# Editing a nanobody against a membrane lipoprotein

The target is a membrane lipoprotein, possibly just one domain of it. The site combines a helix bearing Ile45, Ala48 and Lys49, the loop from Gly52 to Asp57, and patches around Thr31 and Ile102.

Target sequence: MFKRLILFLSICMLLSGCGHEEGDLFILKETTQGSDTIDSYQAAIKEAKTDGTFDVDGDYINTLFKGDTVMYIKEDKNKGYTQVQMMDGLDEDTKWWIPSDIFEKVIKKK

Starting nanobody: QVQLQESGGGLVQPGGSLRLSCAASGRTEGIDSMSWFRQAPGKEREFVAVAQVLPNMKFYADSVQGRFTVSRDDAKNTVYLQMNSLKPEDTAVYYCAIRIRLPSGEFEEYWGQGTQVTVSS

Predicted structure:
């Protein structure tokens, strides 16, 4: 009885700080970029390391604007990228990948 | 329309440190990135570091990764390059550059005149 209660409280404490669930809604508090694939974003980073140019308007990179609503879809934890779906604007219903550390910095709960 | 003022270059011994500064003035609305390049005698100009504004990311050439740190002060429109563990191979003229995104969506680049960094015994 006590052991199960203590384990339950420990799990609840860990889970209260857990990541996101599919369908969670956020507002972008900063403009950022997303890519059609993780590979596209990684290629943009590699290019910037070579010549200092991060392509903010490339064929496979899109600008996601401050104030837009996004829905969390999933995270690729191995590569460290989060996929979102745009819920408003001209890009409504499209999906984009963002580095997970950037995603966490630029969102706030809706 | 944009003026870049570089400072902080000089002579330093191997293993030493220097901090470069570059202040942008004039029509600086729309700064997209602030960066450092260098050119050693007889070599082509090469990328060193960039502070990208959006996304807020920093990128470094492999040859300086872990030794150099780029930073910016947005209130002053100033970019810095902290150079640690300097090597003779880091001897070059260092150039500041900014990229500005115009309302049209086009980019303009502006370059400083360069500051000499010499790493020698």
């Amino acid at each position: 009885m006590f052991k199960r209660l203590i384990l339950f409280l420990s799990i609840c404490m860990l889970l209260s700080g857990c990541g996101h669930e599919e369908g969670d809604l956020f507002i972008l508090k900063e403009t950022t970029q997303g890519s059609d694939t993780i590979d596209s974003y990684q290629a943009a980073i590699k290019e910037a390391k070579t010549d200092g140019t991060f392509d903010v308007d490339g064929d496979y990179i899109n600008t996601l604007f401050k104030g837009d609503t996004v829905m969390y879809i999933k995270e690729d934890k191995n590569k460290g990228y989060t996929q979102v779906q745009m819920m408003d604007g001209l890009d409504e219903d499209t999906k984009w990948w963002i580095p997970s550390d950037i995603f966490e910095k630029v969102i706030k709960k809706k | 329309q944009v003026q870049l003022q570089e400072s902080g270059g000089g002579l330093v011994q191997p293993g030493g440190s220097l901090r470069l500064s570059c202040a942008a003035s004039g029509r600086t609305e729309g700064i997209d990135s602030m960066s450092w390049f260098r050119q050693a005698p007889g070599k082509e100009r090469e990328f060193v570091a960039v502070a990208q504004v959006l996304p807020n990311m920093k990128f470094y050439a492999d040859s300086v990764q872990g030794r150099f740190t780029v930073s910016r002060d947005d209130a002053k429109n100033t970019v810095y390059l902290q150079m640690n563990s300097l090597k003779p191979e880091d001897t070059a003229v260092y150039y500041c550059a900014i990229r500005i995104r115009l309302p049209s969506g086009e980019f303009e680049e502006y370059w400083g005149q360069g500051t000499q960094v010499t790493v020698s015994s």

All structures and binding effects here are predicted from modelled interfaces, not measured. Numbering is sequential along each chain and follows no antibody scheme.

Initially, the binder's CDR2 and framework Phe47 lie against the target's helix and loop, while CDR3 reaches the loop's far end. Each variant is built on the best design so far, the template, and compared with it.

## 1. R99L

Swapping in R99L leaves a far weaker predicted binder. Arg99, in CDR3, hydrogen-bonds to the backbone of target Phe54. Leucine has no side-chain donor, which may be why the variant finds no convincing binding mode.

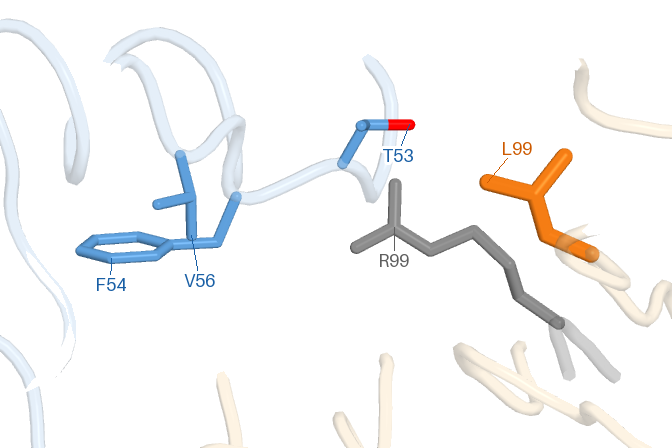
R99L near target Thr53, Phe54 and Val56, with the old side chain gray, the new one orange and the target blue. The close-ups each come from a single predicted structure, whose polar contacts are dashed; only those that persist from model to model count as bonds in the text.

## 2. L54S/F59L

With L54S/F59L in CDR2, predicted binding improves. Leu54 simply rested on target Thr31, whereas serine hydrogen-bonds to that residue's backbone and to target Gln33. Binder Leu59 keeps the phenylalanine's contacts with target Ile45 and Lys49 but gives up Ala48 and Phe54, and binder Met57 now reaches that Phe54 ring. This pair alone cannot tell us which edit helps. Both enter the template.

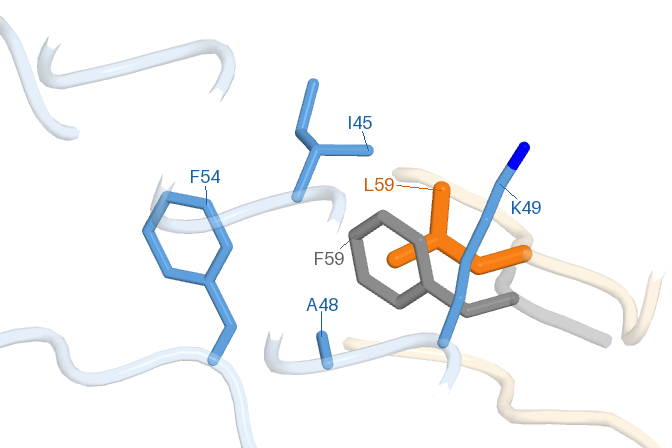
F59L beside target Ile45, Ala48, Lys49 and Phe54.

## 3. Q52H/L59E

Against the template, Q52H/L59E loses heavily on predicted affinity, and its placement is uncertain. In CDR2, Gln52 lay against target Phe54, and Leu59 against target Ile45 and Lys49. A carboxylate beside Ile45 could be costly even with a lysine nearby, though the stiffer histidine may also fit badly.

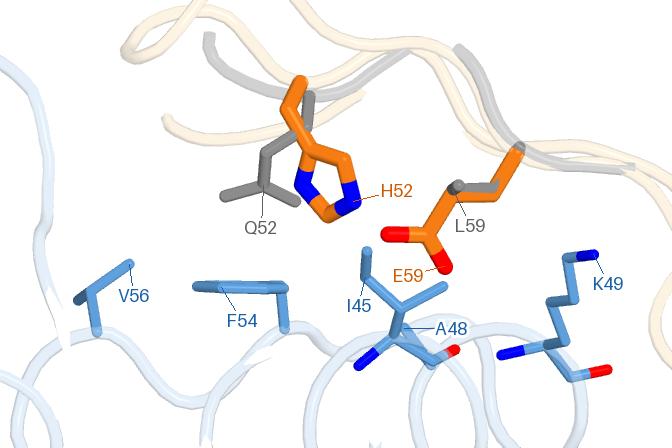
Q52H/L59E overlaid on the template's pose, near target Ile45, Lys49 and Phe54.

## 4. S54L/M57L

The computed effect of S54L/M57L is a large drop in binding. Binder Leu54 only grazes target Thr31, Gln33 and Val56, and the serine's hydrogen bonds are gone. Binder Leu57 still meets target Phe54 and Ile102, as methionine did. The clearer loss is at position 54, but either edit could contribute.

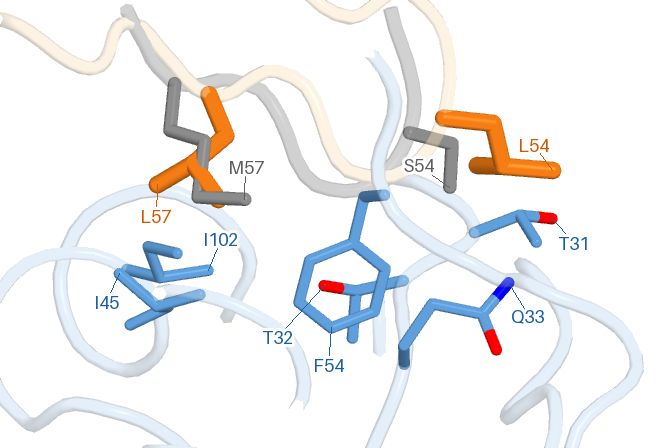
S54L/M57L with target Thr31, Gln33, Phe54 and Ile102.

## 5. E109T

E109T gives a better predicted binder. Neither glutamate nor threonine at this CDR3 position holds a steady contact with the target, although binder Phe107 picks up target Val56. The contacts do not really explain the gain; shedding a negative charge against an acidic target is one possibility. Thr109 is carried forward.

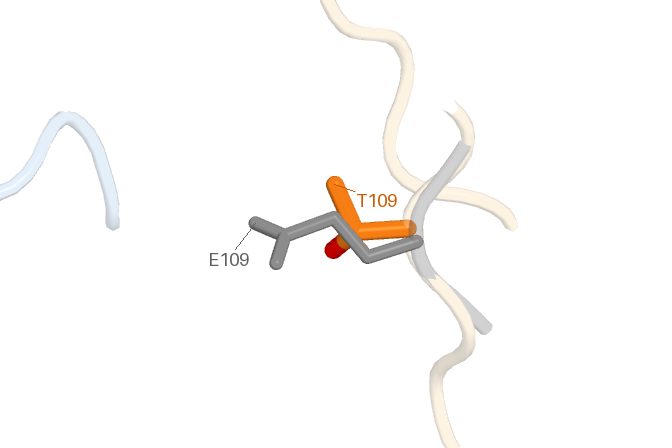
E109T, with no target residue close enough to draw.

## 6. S54F/N56R

Introducing S54F/N56R in CDR2 is expected to weaken binding sharply. Binder Asn56 only brushed target Glu30 and Ile102, and arginine forms a salt bridge with Glu30. Meanwhile, the new phenylalanine leans on target Thr31 without the serine's hydrogen bonds. Whatever the salt bridge is worth, it does not rescue the pair.

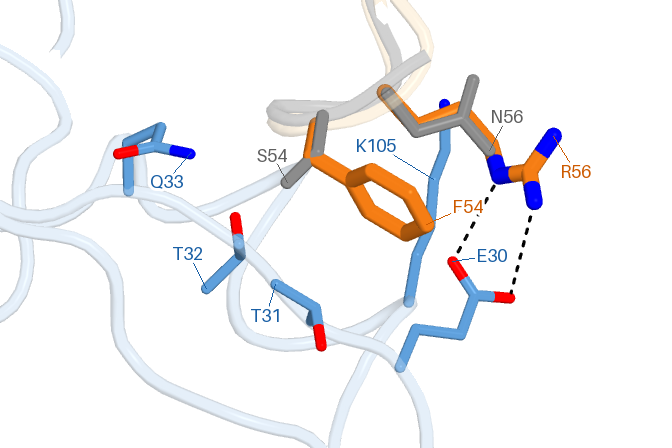
S54F/N56R near target Glu30, Thr31 and Gln33.

## 7. S33H

As for S33H, predicted binding gets much worse, with no reliable docking. Ser33, in CDR1, makes only glancing contact with target Gly52. A light contact need not mean spare room, and an imidazole probably crowds the target's loop.

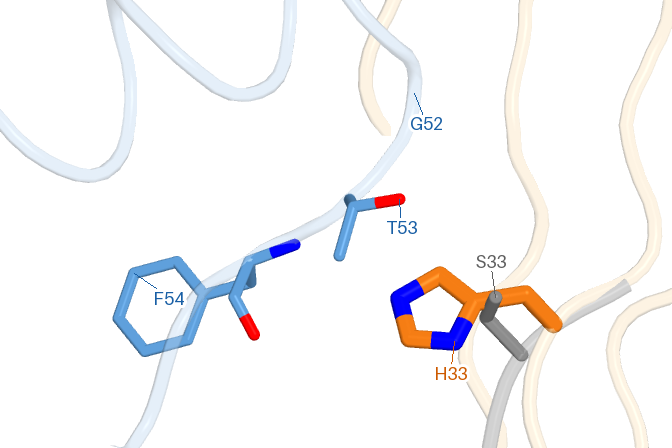
S33H facing target Gly52, Thr53 and Phe54.

## 8. L59F/R99S

Compared with the template, L59F/R99S falls far behind on predicted affinity. Binder Phe59 recovers its broader footprint on target Ile45, Ala48, Lys49 and Phe54, while binder Met57 loses that ring. Binder Ser99 has no lasting contact to replace the arginine's backbone hydrogen bond. Given R99L, losing the arginine is a likely contributor.

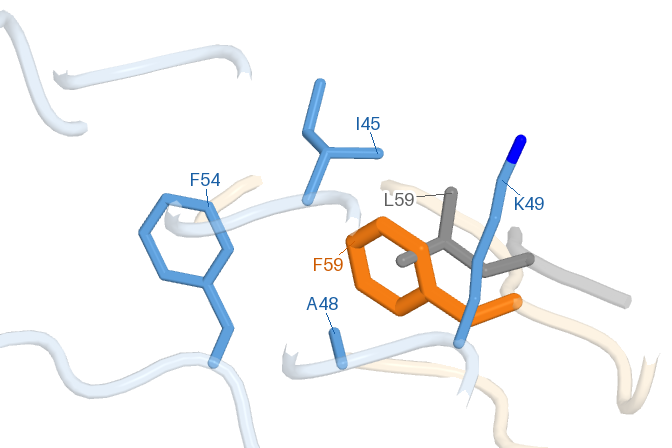
L59F against target Ile45, Ala48, Lys49 and Phe54.

## 9. D32E/F107W

The modelled effect of D32E/F107W is stronger binding. In CDR1, Glu32 skims target Val56 just as aspartate did. In CDR3, Trp107 gives up the phenylalanine's packing on Val56 and only brushes target Asp57.

Elsewhere, binder Ser33 gains a hydrogen bond to target Thr53, and binder Ser35 and Phe37 settle on target Gly52. Binder Arg99 loses its backbone hydrogen bond, and binder Asp62 its salt bridge to target Lys49. The benefit may come from this reseating, but neither edit can be singled out. Both join the template.

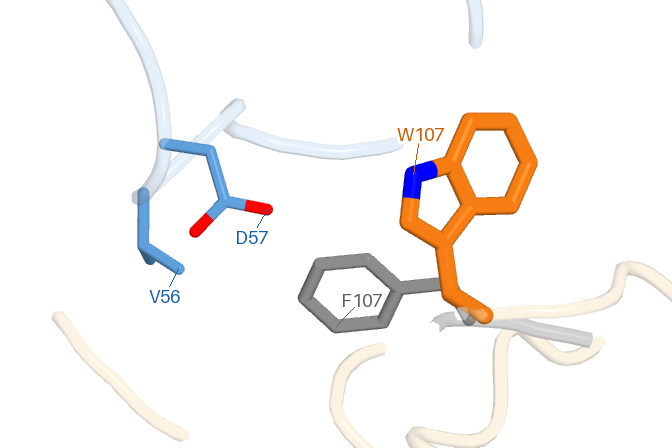
F107W beside target Val56 and Asp57.

## 10. N56Y

N56Y makes a much poorer predicted binder. In the current template, the backbone of binder Asn56 hydrogen-bonds to target Lys105. Tyrosine instead packs against Lys105 and Val106, and the hydrogen bonds from binder Ser33 and Gln52 to target Thr53, and from binder Ser54 to target Gln33, disappear. Ser54 finds target Thr32, suggesting that the ring shifts CDR2.

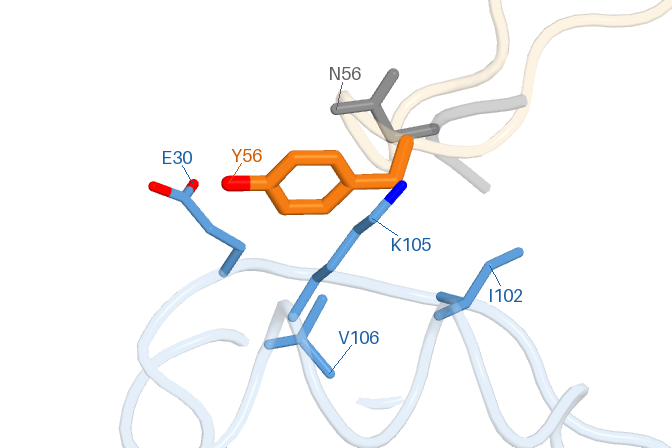
N56Y near target Glu30, Ile102, Lys105 and Val106.

## 11. Q52F

Putting in Q52F weakens predicted binding. Binder Gln52 hydrogen-bonds to target Thr53 and the Phe54 backbone while lying against Phe54. Phenylalanine touches more of the target, covering Ala48 and Gly52 through Phe54, but cannot make those bonds. Binder Ser33 also loses its bond to target Thr53. Extra nonpolar contact seems a poor trade here.

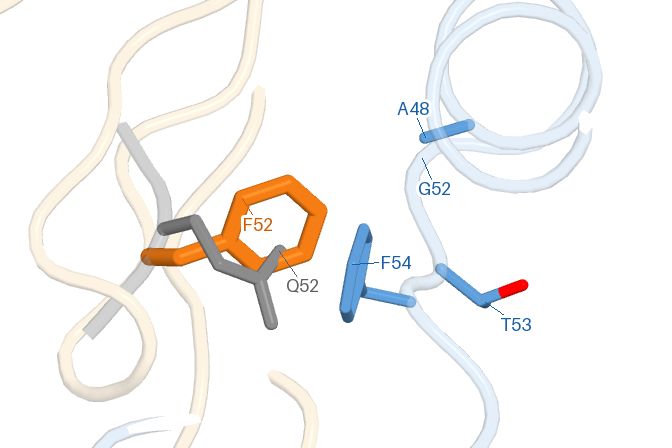
Q52F with target Ala48, Gly52, Thr53 and Phe54.

## 12. S54L/M57P

When it comes to S54L/M57P, predicted binding falls steeply and no trustworthy pose emerges. Besides the hydrogen bonds of binder Ser54, the pair removes Met57, which now spans target Tyr41, Phe54 and Ile102. Proline is probably too short for that hydrophobic patch and may distort CDR2.

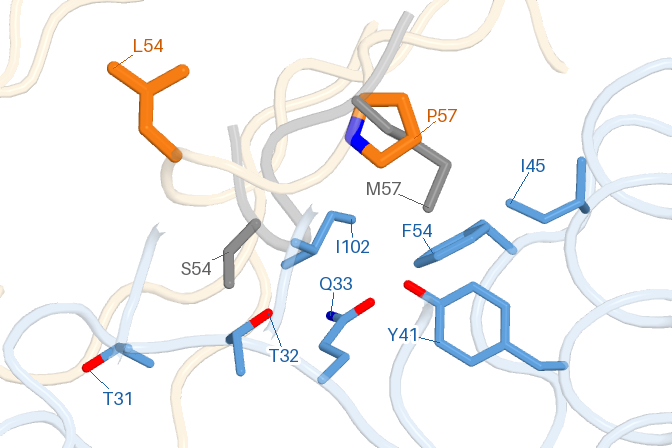
S54L/M57P near target Thr31, Gln33, Tyr41, Phe54 and Ile102.

## 13. P55Y/R99T

Set against the template, P55Y/R99T loses badly on computed affinity and has no well-defined placement. Binder Pro55 sat against target Gln33 and Phe54, while binder Arg99 now lies along target Thr53 and forms a salt bridge with Asp55. Threonine cannot supply that charge, and tyrosine may overfill the proline's space.

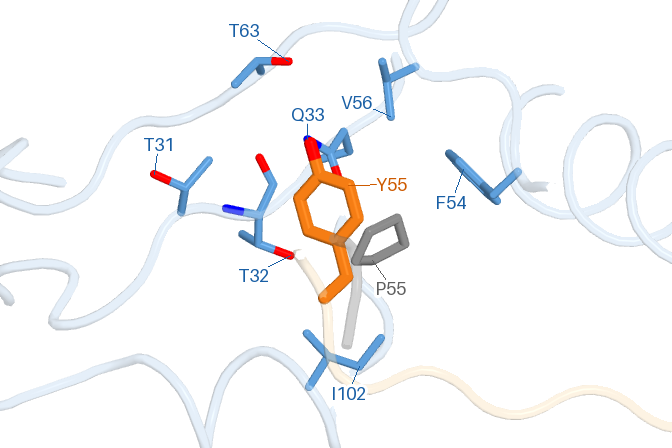
P55Y overlaid on the template's pose, near target Gln33, Phe54 and Val56.

## 14. S54L

The predicted effect of S54L alone is weaker binding. Leucine rests on target Thr31 without the hydrogen bonds to Thr31 and Gln33, and binder Met57 slips off target Tyr41. This isolates the serine's value and suggests it contributed to variant 2. The larger drops in variants 4 and 12 hint that replacing Met57 carries its own cost, though variant 4 used an earlier template.

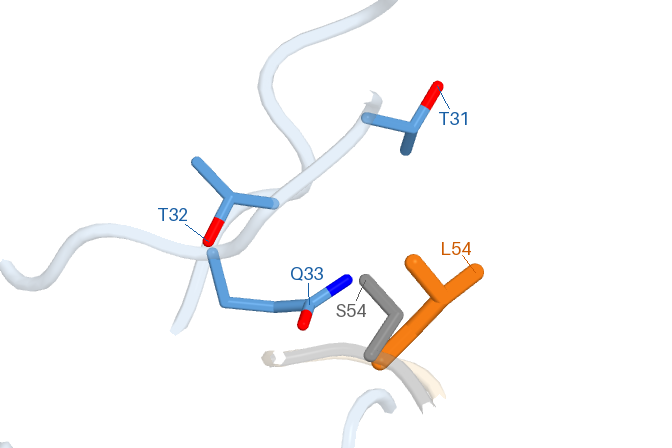
S54L beside target Thr31, Thr32 and Gln33.

## 15. L59Q/R101H

L59Q/R101H yields a far worse predicted binder. Binder Gln59 only skims the target helix where leucine packed on Ile45 and Lys49. In CDR3, His101, shorter and mostly neutral, loses the arginine's salt bridge to target Asp57. Binder contacts with target Gly52 and Thr53 also thin out. Either edit could account for the decline.

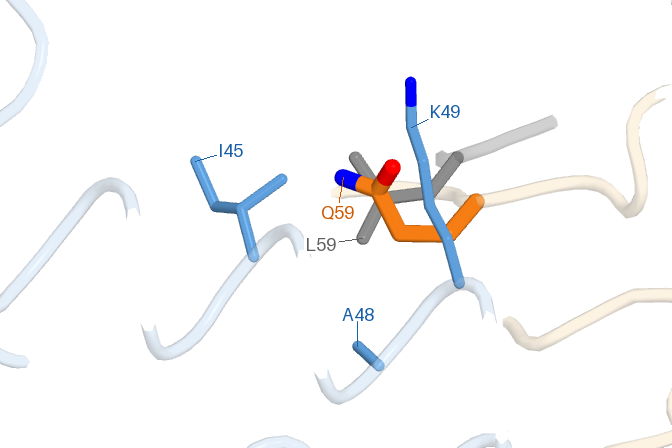
L59Q facing target Ile45, Ala48 and Lys49.

## 16. S54F/P55R

Swapping in S54F/P55R is predicted to leave much weaker binding, with no dependable arrangement on the target. The binder loses both the serine's bonds to target Thr31 and Gln33 and the proline's fit against target Gln33 and Phe54. These large side chains probably overcrowd the CDR2 turn.

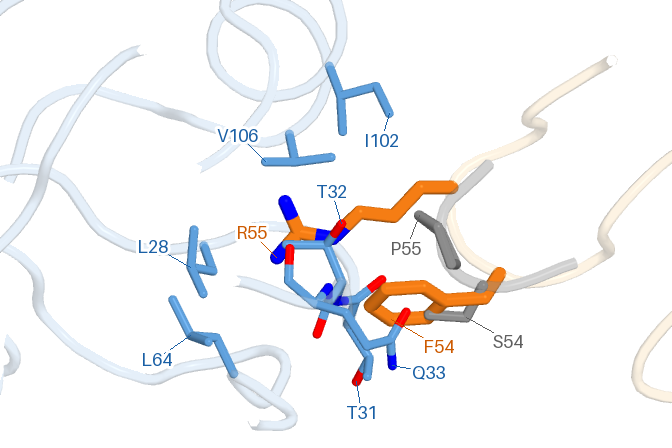
S54F/P55R overlaid on the template's pose, near target Thr31, Gln33 and Ile102.

## 17. S54P/P55G

With S54P/P55G, predicted binding gets much worse. Binder Pro54 makes a backbone hydrogen bond to target Gln33 and touches Thr63, but the serine's bond to target Thr31 is gone. Binder Gly55 only brushes target Thr31 through Gln33. Binder Met57 also loses target Ile102, and Leu59 loses target Lys49, so moving the proline seems to unsettle much of CDR2.

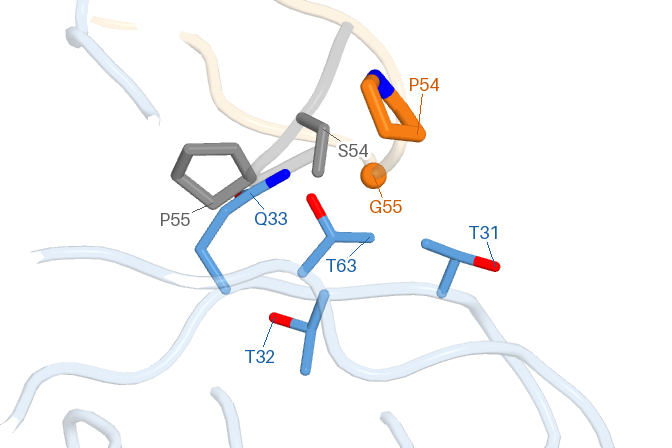
S54P/P55G with the template laid onto the new pose, near target Thr31, Gln33 and Thr63.

## The final design

The best design is variant 9, carrying D32E/L54S/F59L/F107W/E109T. It is predicted to bind far better than the starting nanobody, and its interface is modelled with confidence.

Final sequence: QVQLQESGGGLVQPGGSLRLSCAASGRTEGIESMSWFRQAPGKEREFVAVAQVSPNMKLYADSVQGRFTVSRDDAKNTVYLQMNSLKPEDTAVYYCAIRIRLPSGEWETYWGQGTQVTVSS

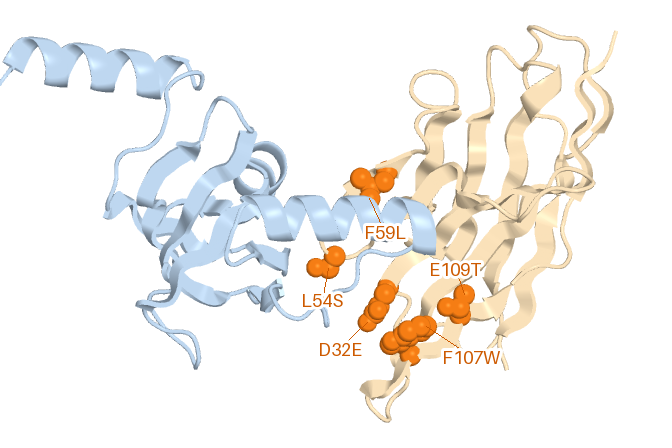
The final complex, with the target pale blue, the binder pale orange and the side chains changed from the start as orange spheres.

## What this target wants

The predictions favor polar partners along the target's loop: a small serine at binder position 33 and glutamine at 52 for target Thr53, and arginines at 99 and 101 for target Asp55 and Asp57. Binder Ser35, Phe37, Phe47 and Val50 close around target Gly52.

In CDR2, they favor Ser54 for hydrogen bonding to target Thr31 and Gln33, followed by compact Pro55 and Asn56. Binder Met57 supplies a flexible hydrophobic chain for target Tyr41, Phe54 and Ile102, and binder Leu59 a nonpolar one for the helix. Support for positions 55, 57, 59 and 101 comes only from paired edits. Glu32, Trp107 and Thr109 belong to the best design, but their contacts do not show why.

The predictions argue against rings at binder positions 33, 52 and 56, nonpolar replacements for Ser54, and giving up Arg99. Less firmly, they also disfavor a polar or charged residue at 59.